The target is the Phage-Barnase-EndoU-ColicinE5/D-RelE like nuclease 3 domain-containing protein from Candidatus Gottesmanbacteria, or possibly one domain of it.

Target sequence: MILKVDDYQKIPVILSKNTWYKKLLDPIFGHPEVKPFLPEIKETIINPQYIFRSIRDPRSKLFITVIKTEKFASYFLVVVIKYVKDDDSTTGYISTVMINRKLPKYSTKLWERKILT

Starting minibinder sequence: MSEKSKKVILIVLSAAKEQGASDDEIDDVKYDIYWLLEEGYENEKDAYEAIIKYFRKRFPDEEAVEELKEVIQ

Modelled complex:
């Protein structure tokens, strides 16, 4: 297990070793650029700036924050979480993590963090 | 990822490299086409059409476009 953390609604979210090493860090077909951002992945789950419903899978949500670090400053970190209900509980599984210049164009925005004073 | 999607990716990246795209430009192309494939569209067919449109605009190469069209059939 690479990561386990409760999301902003207290649903546990898991990143497995298989997903991290076999899928995300694959140099050709994965997203190896996310390797240094494991702390930001965790923070994005706990305290997202945006949440969208996945256009590809209605059980999945896109948790998004803005990256502040060097090469990817002002890019979006997108954590895709698939929620699976089993018996009496729901668990989120990180299915992919991406870095992108844009927010989802066709997806429904479910939540946006408000900045109030 | 489907075998068809993998072929599409390899054709796009190979063609961009052949046109002299820098490593940074190749990274940008990867970010854009992986987004289109994974979360940009509801299904792979629409994603492939969007990738061809994107590629044709950024790296005009009709031979590569025809190869892409054959792969996505």
């Amino acid at each position: 297990m690479i990561l386990k953390v409760d999301d902003y609604q207290k649903i546990p979210v898991i990143l497995s070793k298989n997903t991290w090493y076999k899928k995300l860090l694959d140099p050709i077909f994965g997203h190896p650029e996310v390797k240094p951002f494991l702390p930001e992945i965790k923070e994005t789950i706990i305290n997202p700036q945006y949440i969208f419903r996945s256009i590809r899978d209605p059980r999945s949500k896109l948790f998004i924050t803005v990256i502040k670090t060097e090469k990817f400053a002002s890019y979006f970190l997108v954590v895709v979480i698939k929620y699976v209900k089993d018996d009496d509980s729901t668990t989120g599984y990180i299915s992919t993590v991406m870095i992108n210049r844009k927010l989802p164009k066709y997806s429904t925005k479910l939540w946006e963090r408000k900045i109030l004073t | 990822m489907s075998e068809k999607s993998k072929k599409v990716i390899l054709i796009v990246l190979s063609a961009a490299k052949e046109q002299g795209a820098s490593d940074d430009e190749i990274d940008d192309v990867k970010y854009d086409i992986y987004w289109l494939l994974e979360e940009g569209y509801e299904n792979e067919k629409d994603a492939y059409e969007a990738i061809i449109k994107y590629f044709r605009k950024r790296f005009p190469d009709e031979e590569a476009v025809e190869e892409l069209k054959e792969v996505i059939q």

Every structure and outcome here is a computed view of the interface, not a laboratory measurement.

## Design 1: Leu10→Val and Glu39→Asp

The Leu10→Val, Glu39→Asp variant is predicted to associate less readily than the parent sequence, meaning the best binder so far, here the starting one. In the parent, Leu10 rests against target Phe29, while Glu39 hydrogen-bonds to target Ser54 and lies against target Leu62 and Met98. The shorter side chains may fall short of these partners, but the variant has no reliable pose to check. Neither mutation is kept.

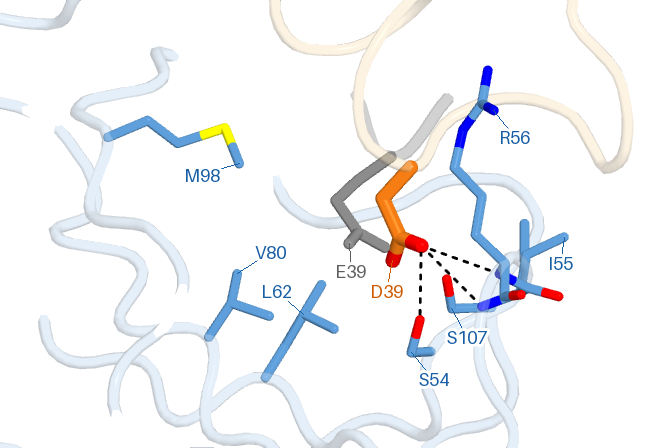
Glu39→Asp, with the old side chain gray, the new one orange, and target residues including Ser54, Leu62 and Met98 blue. In every panel, a dashed line is a polar contact in that particular model; the discussion ignores those that don't recur across predictions.

## Design 2: Lys30→Arg and Glu42→Asp

With Lys30→Arg and Glu42→Asp, predicted binding is about unchanged. Lys30 hydrogen-bonds to the target backbone at Pro27; arginine bonds at Gly30 instead, touches target Pro32 and forms a salt bridge with target Glu33. Asp42 stays against target Ile55 but loses the backbone hydrogen bond to target Arg56. Gains and losses may cancel, and the parent sequence stays.

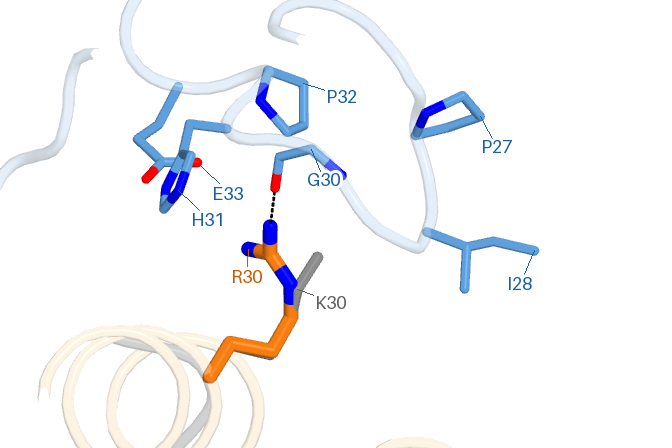
Lys30→Arg beside target Pro27, Gly30, Pro32 and Glu33.

## Design 3: Lys30→Asn and Glu42→Gln

Lys30→Asn with Glu42→Gln is predicted to weaken binding greatly. The binder can no longer be placed with confidence. Asparagine may be too short to reach the target backbone at Pro27 as lysine does, though the charge removed beside target Ile55 could also matter. Both mutations are dropped.

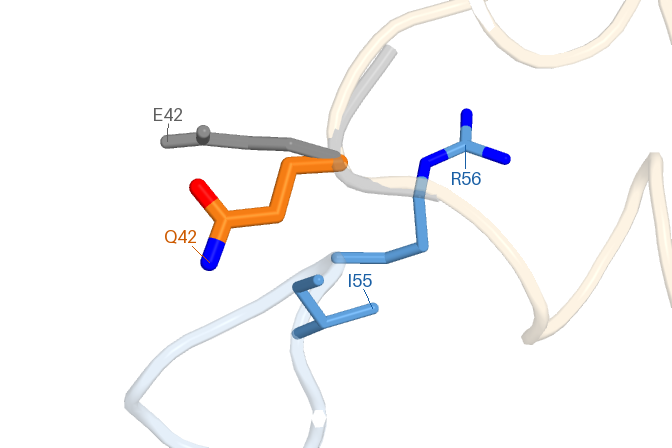
Glu42→Gln near target Ile55 and Arg56, with the variant laid onto the parent's pose.

## Design 4: Lys6→Met and Leu37→Ala

The Lys6→Met, Leu37→Ala variant is expected to associate far less readily than the parent sequence, which stays. In the parent, Lys6 lies against target Phe29, and Leu37 makes a backbone hydrogen bond to target Arg56. Methionine and alanine could in principle do the same jobs, and no dependable pose emerges, so the contacts leave this loss unexplained.

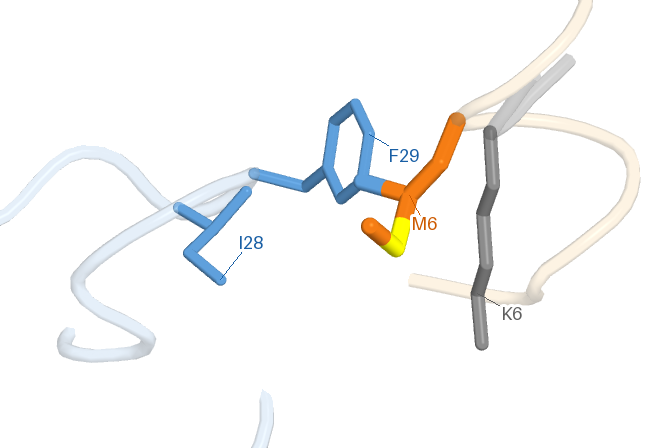
Lys6→Met beside target Ile28 and Phe29.

## Design 5: Lys30→Tyr and Trp35→Arg

With Lys30→Tyr and Trp35→Arg, computed binding is much weakened, and the binder's placement becomes uncertain. The parent's Trp35 covers a largely nonpolar target patch of Leu62, Val78, Met98, Asn100 and Pro104, where burying a charge would probably be costly. Tyrosine also removes the amine that binder Lys30 offers the target backbone, so either mutation may contribute. Neither goes forward.

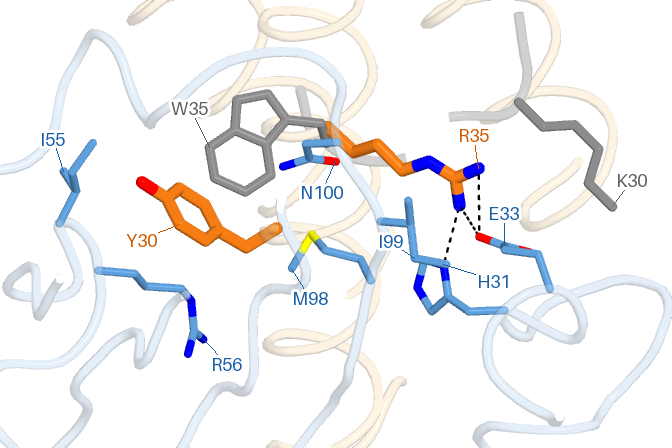
Trp35→Arg and Lys30→Tyr, with target residues including His31, Glu33, Met98 and Asn100.

## Design 6: Asp28→Glu and Tyr34→Leu

Asp28→Glu with Tyr34→Leu is predicted to strengthen binding greatly. The longer Glu28 keeps the salt bridge to target Arg101 and adds a hydrogen bond to target Tyr75. Leu34 stays against target His31 but gives up tyrosine's contact with target Phe29 and its hydrogen bond to the backbone of target Ile28.

Binder Lys30 now bonds to the target backbone at Ile28 and Gly30, and binder Glu39 reaches target Val80. The smaller leucine may let lysine settle against this loop, although the mutations cannot be credited separately. This design becomes the parent sequence.

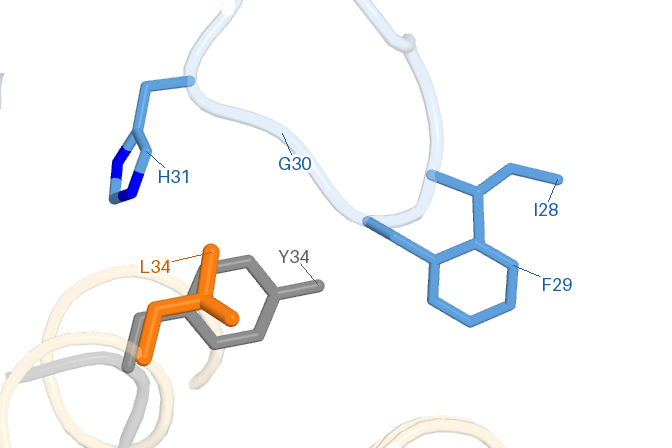
Tyr34→Leu beside target Ile28, Phe29, Gly30 and His31.

## Design 7: Ile9→Val and Tyr41→Met

The Ile9→Val, Tyr41→Met variant is predicted to associate more readily than the parent sequence. Val9 meets target Phe29 as isoleucine does. Whereas Tyr41 leans on target Tyr106, Met41 only grazes it and target Ile55 and Arg56. A backbone hydrogen bond to Arg56 shifts from binder Glu42 to Glu38, and binder Glu39 leaves target Leu62. These contacts do not clearly explain the gain. Both mutations are carried forward.

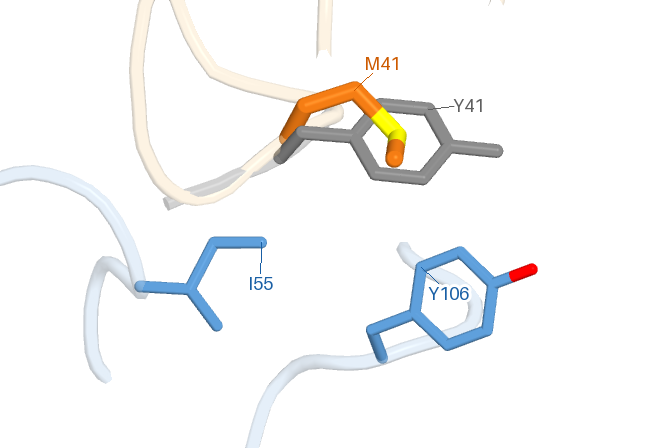
Tyr41→Met near target Ile55 and Tyr106.

## Design 8: Glu39→Asp and Asn43→Met

With Glu39→Asp and Asn43→Met, modelled binding is much weakened. Asp39 still hydrogen-bonds to target Ser54, but sits against target Ser54 and Arg56 instead of Val80 and Met98. Binder residue 43 only brushes Arg56, before and after. Together with design 1, this suggests that glutamate's extra methylene helps cover nonpolar surface, though neither design isolates it. The parent sequence stays.

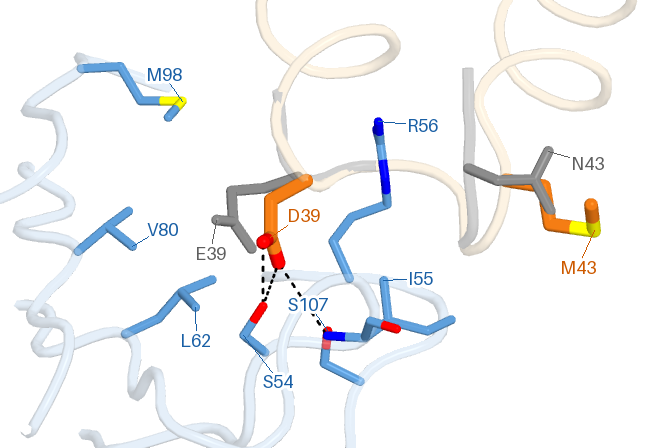
Glu39→Asp and Asn43→Met, with target residues including Ser54, Arg56, Val80 and Met98.

## Design 9: Glu42→Pro and Tyr48→His

Glu42→Pro with Tyr48→His is predicted to leave binding about unchanged. Proline preserves the contact with target Ile55, and position 48, in the binder's third helix, has no consistent target partner either way. Binder Glu38 loses its backbone hydrogen bond to target Arg56. A charge at binder position 42 thus seems dispensable, but neither mutation is adopted.

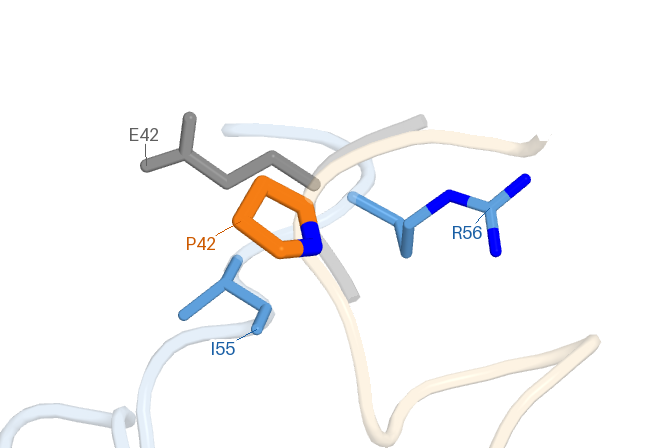
Glu42→Pro beside target Ile55 and Arg56.

## Design 10: Lys30→Arg and Glu38→Met

The Lys30→Arg, Glu38→Met variant is expected to associate far less readily than the parent sequence. Arg30 again pairs with target Glu33 and bonds to the target backbone at Gly30, but lysine's bonds at Pro27 and Ile28 disappear. Met38 touches target Met98 and cannot replace glutamate's hydrogen bonds to target His31 and Thr96. Design 2 tolerates Arg30, so suspicion falls on Met38, although lysine does more in the present parent. Both are dropped.

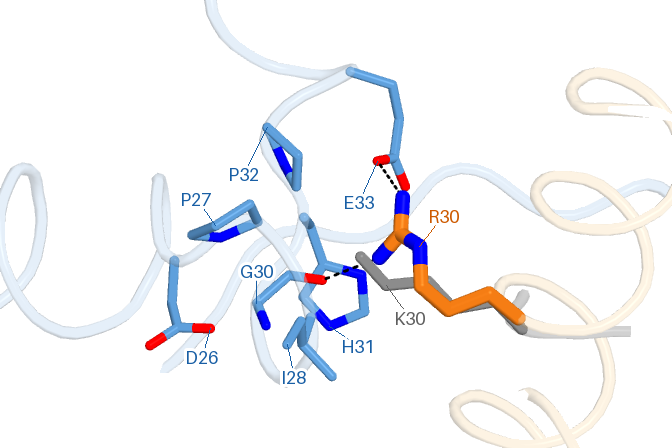
Lys30→Arg with target residues including Pro27, Ile28, Gly30 and Glu33.

## Design 11: Lys6→Phe and Leu36→Gln

With Lys6→Phe and Leu36→Gln, predicted binding falls sharply. The direct contacts say little: binder residue 6 still meets target Phe29, and residue 36 still skims target Arg56. Binder Arg58 now approaches target Arg101, a possible repulsion, although binder Asp32 forms a salt bridge with that same arginine. Losing leucine might also unsettle the binder's own packing. The parent sequence stays.

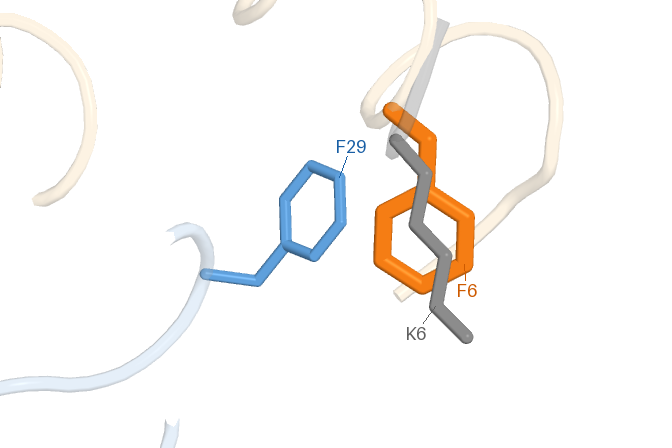
Lys6→Phe beside target Phe29.

## Design 12: Ser14→Ala and Tyr31→Arg

Ser14→Ala with Tyr31→Arg is predicted to strengthen binding. Arg31 lies against target Glu33 and Phe72 just as tyrosine does, and its positive charge may suit the glutamate, though no salt bridge appears. Position 14 makes no lasting target contact, but alanine could stabilize the binder's first helix. Binder Lys30 and Met41 also settle against target Ile28 and Tyr106, respectively. Either mutation could be responsible, and both enter the parent sequence.

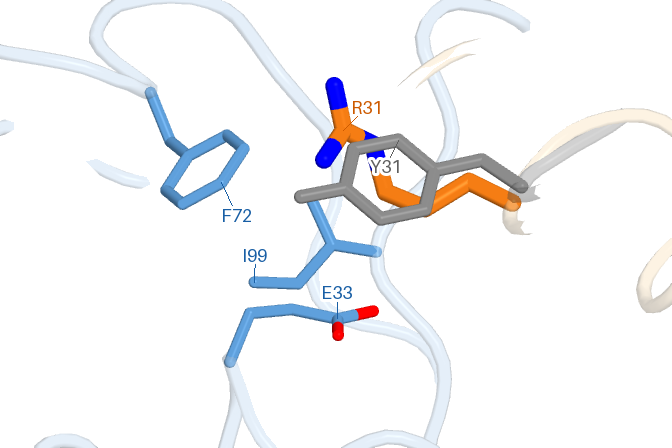
Tyr31→Arg beside target Glu33, Phe72 and Ile99.

## Design 13: Gly40→Tyr and Glu42→Tyr

The Gly40→Tyr, Glu42→Tyr variant is predicted to associate less readily than the parent sequence. Gly40 hardly reaches the target, whereas Tyr40 spreads over target Pro104, Lys105 and Tyr106; Tyr42 remains against target Ile55. However, binder Glu38 loses its hydrogen bond to target Thr96, and binder Arg31 nears the like-charged target Lys71. The added bulk may shift the binder's second helix unfavorably. Neither mutation is kept.

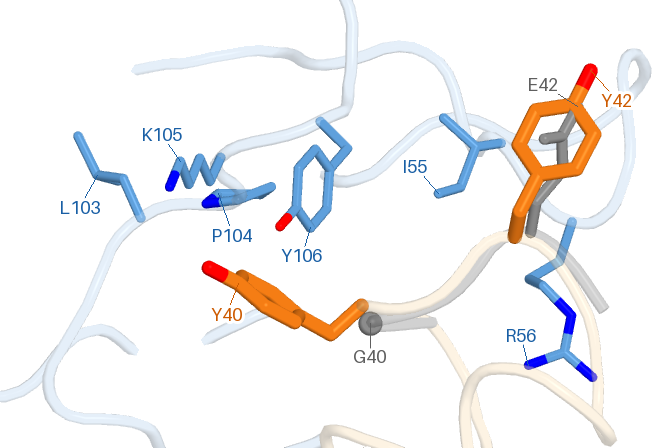
Gly40→Tyr and Glu42→Tyr, with target residues including Ile55, Pro104, Lys105 and Tyr106.

## Design 14: Trp35→Val and Met41→Leu

With Trp35→Val and Met41→Leu, computed binding is much weakened. Val35 still touches target Met98 and Asn100 but no longer spans to Leu62 and Pro104. Leu41 stays against target Tyr106 and adds a backbone hydrogen bond to target Arg56. Binder Lys30 and Glu38 lose their hydrogen bonds to target Ile28 and Thr96, respectively. Loss of the broad indole ring is the likelier cause, consistent with design 5, though it is never tested alone. The parent sequence stays.

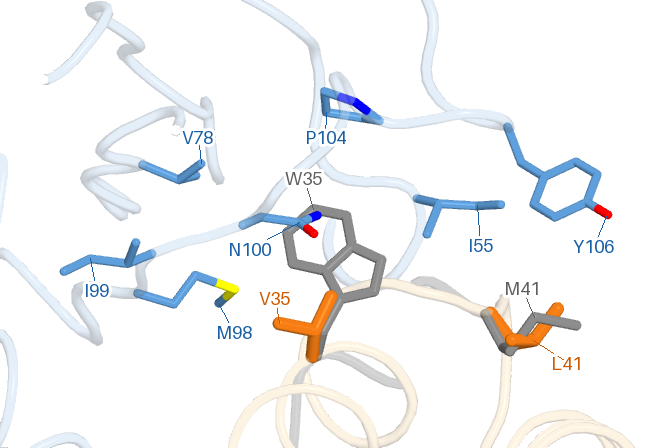
Trp35→Val and Met41→Leu, with target residues including Met98, Asn100, Pro104 and Tyr106.

## Design 15: Arg31→Glu and Glu38→Arg

Arg31→Glu with Glu38→Arg is predicted to weaken binding greatly. Without a trustworthy pose, any explanation rests on the parent: Glu31 would face the like charge of target Glu33, and Arg38 would put a bulky hydrogen-bond donor where a carboxylate engages target His31 and Thr96. Both charge reversals are discarded.

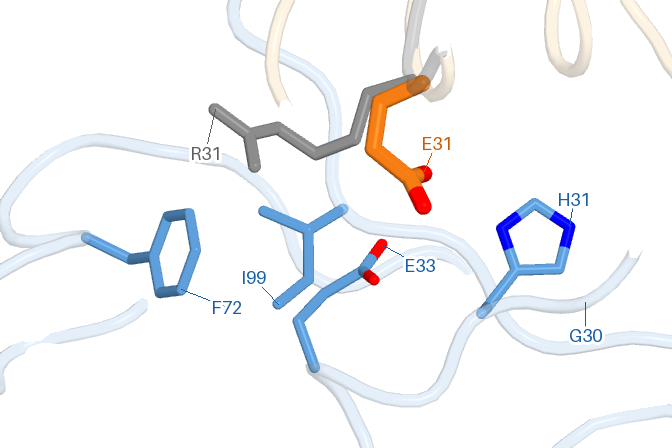
Arg31→Glu near target His31, Glu33 and Phe72, with the variant superimposed on the parent's pose.

## Design 16: Met1→Phe and Glu42→Trp

The Met1→Phe, Glu42→Trp variant is expected to associate far less readily than the parent sequence, which stays. In the parent, Met1 touches target Phe29 and Glu42 touches target Ile55. Large rings may crowd these sites, which would fit design 13, but the variant finds no convincing placement and the cause remains open.

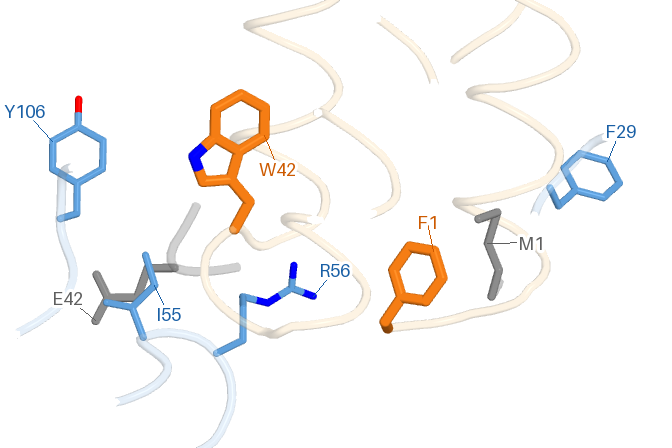
Glu42→Trp and Met1→Phe near target Phe29, Ile55, Arg56 and Tyr106, with the variant laid onto the parent's pose.

## The resulting binder

Design 12 is the best overall, with a confidently modelled interface and far better predicted binding than the start. It carries Ile9→Val, Ser14→Ala, Asp28→Glu, Tyr31→Arg, Tyr34→Leu and Tyr41→Met.

Final sequence: MSEKSKKVVLIVLAAAKEQGASDDEIDEVKRDILWLLEEGMENEKDAYEAIIKYFRKRFPDEEAVEELKEVIQ

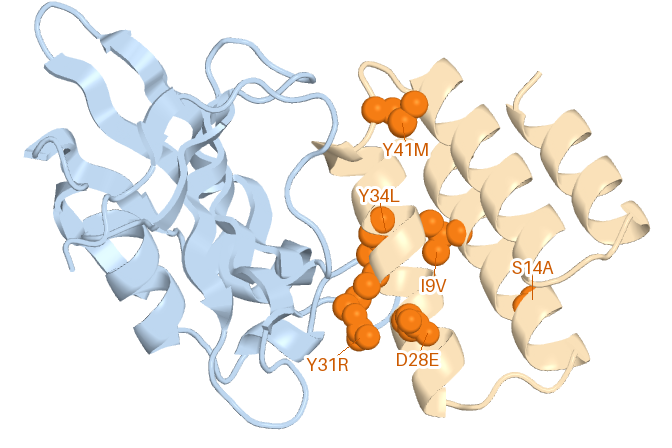
The whole final complex, with the target pale blue, the binder pale orange and the side chains that differ from the start as orange spheres.

## What this target wants

Because the mutations come in pairs, preferences at single positions are inferences. The predictions favor an interface carried by the binder's second helix, with a broad aromatic at position 35 covering target Leu62, Met98, Asn100 and Pro104. They favor glutamate at 38 to hydrogen-bond with target His31 and Thr96, and at 39 to reach target Ser54 while covering Val80 and Met98.

Earlier in that helix, they favor glutamate at 28 opposite target Arg101, lysine at 30 to bond with the target backbone at Pro27, Ile28 and Gly30, arginine at 31 beside target Glu33 and Phe72, and leucine at 34 against target His31. On the flanks, binder Met1, Lys6, Val9 and Leu10 offer aliphatic surface to target Phe29, binder Met41 meets target Tyr106, and the backbone of binder Leu37 bonds to target Arg56. Binder position 42 appears to tolerate aspartate or proline against target Ile55.

The predictions disfavor designs that shrink or charge binder Trp35, shorten Glu39, remove the carboxylate of Glu38, put an acid at 31, place asparagine or tyrosine at 30, or add aromatic bulk at 1, 6, 40 or 42. Extra contact at the rim seems worth little if it disturbs the central packing and hydrogen bonds.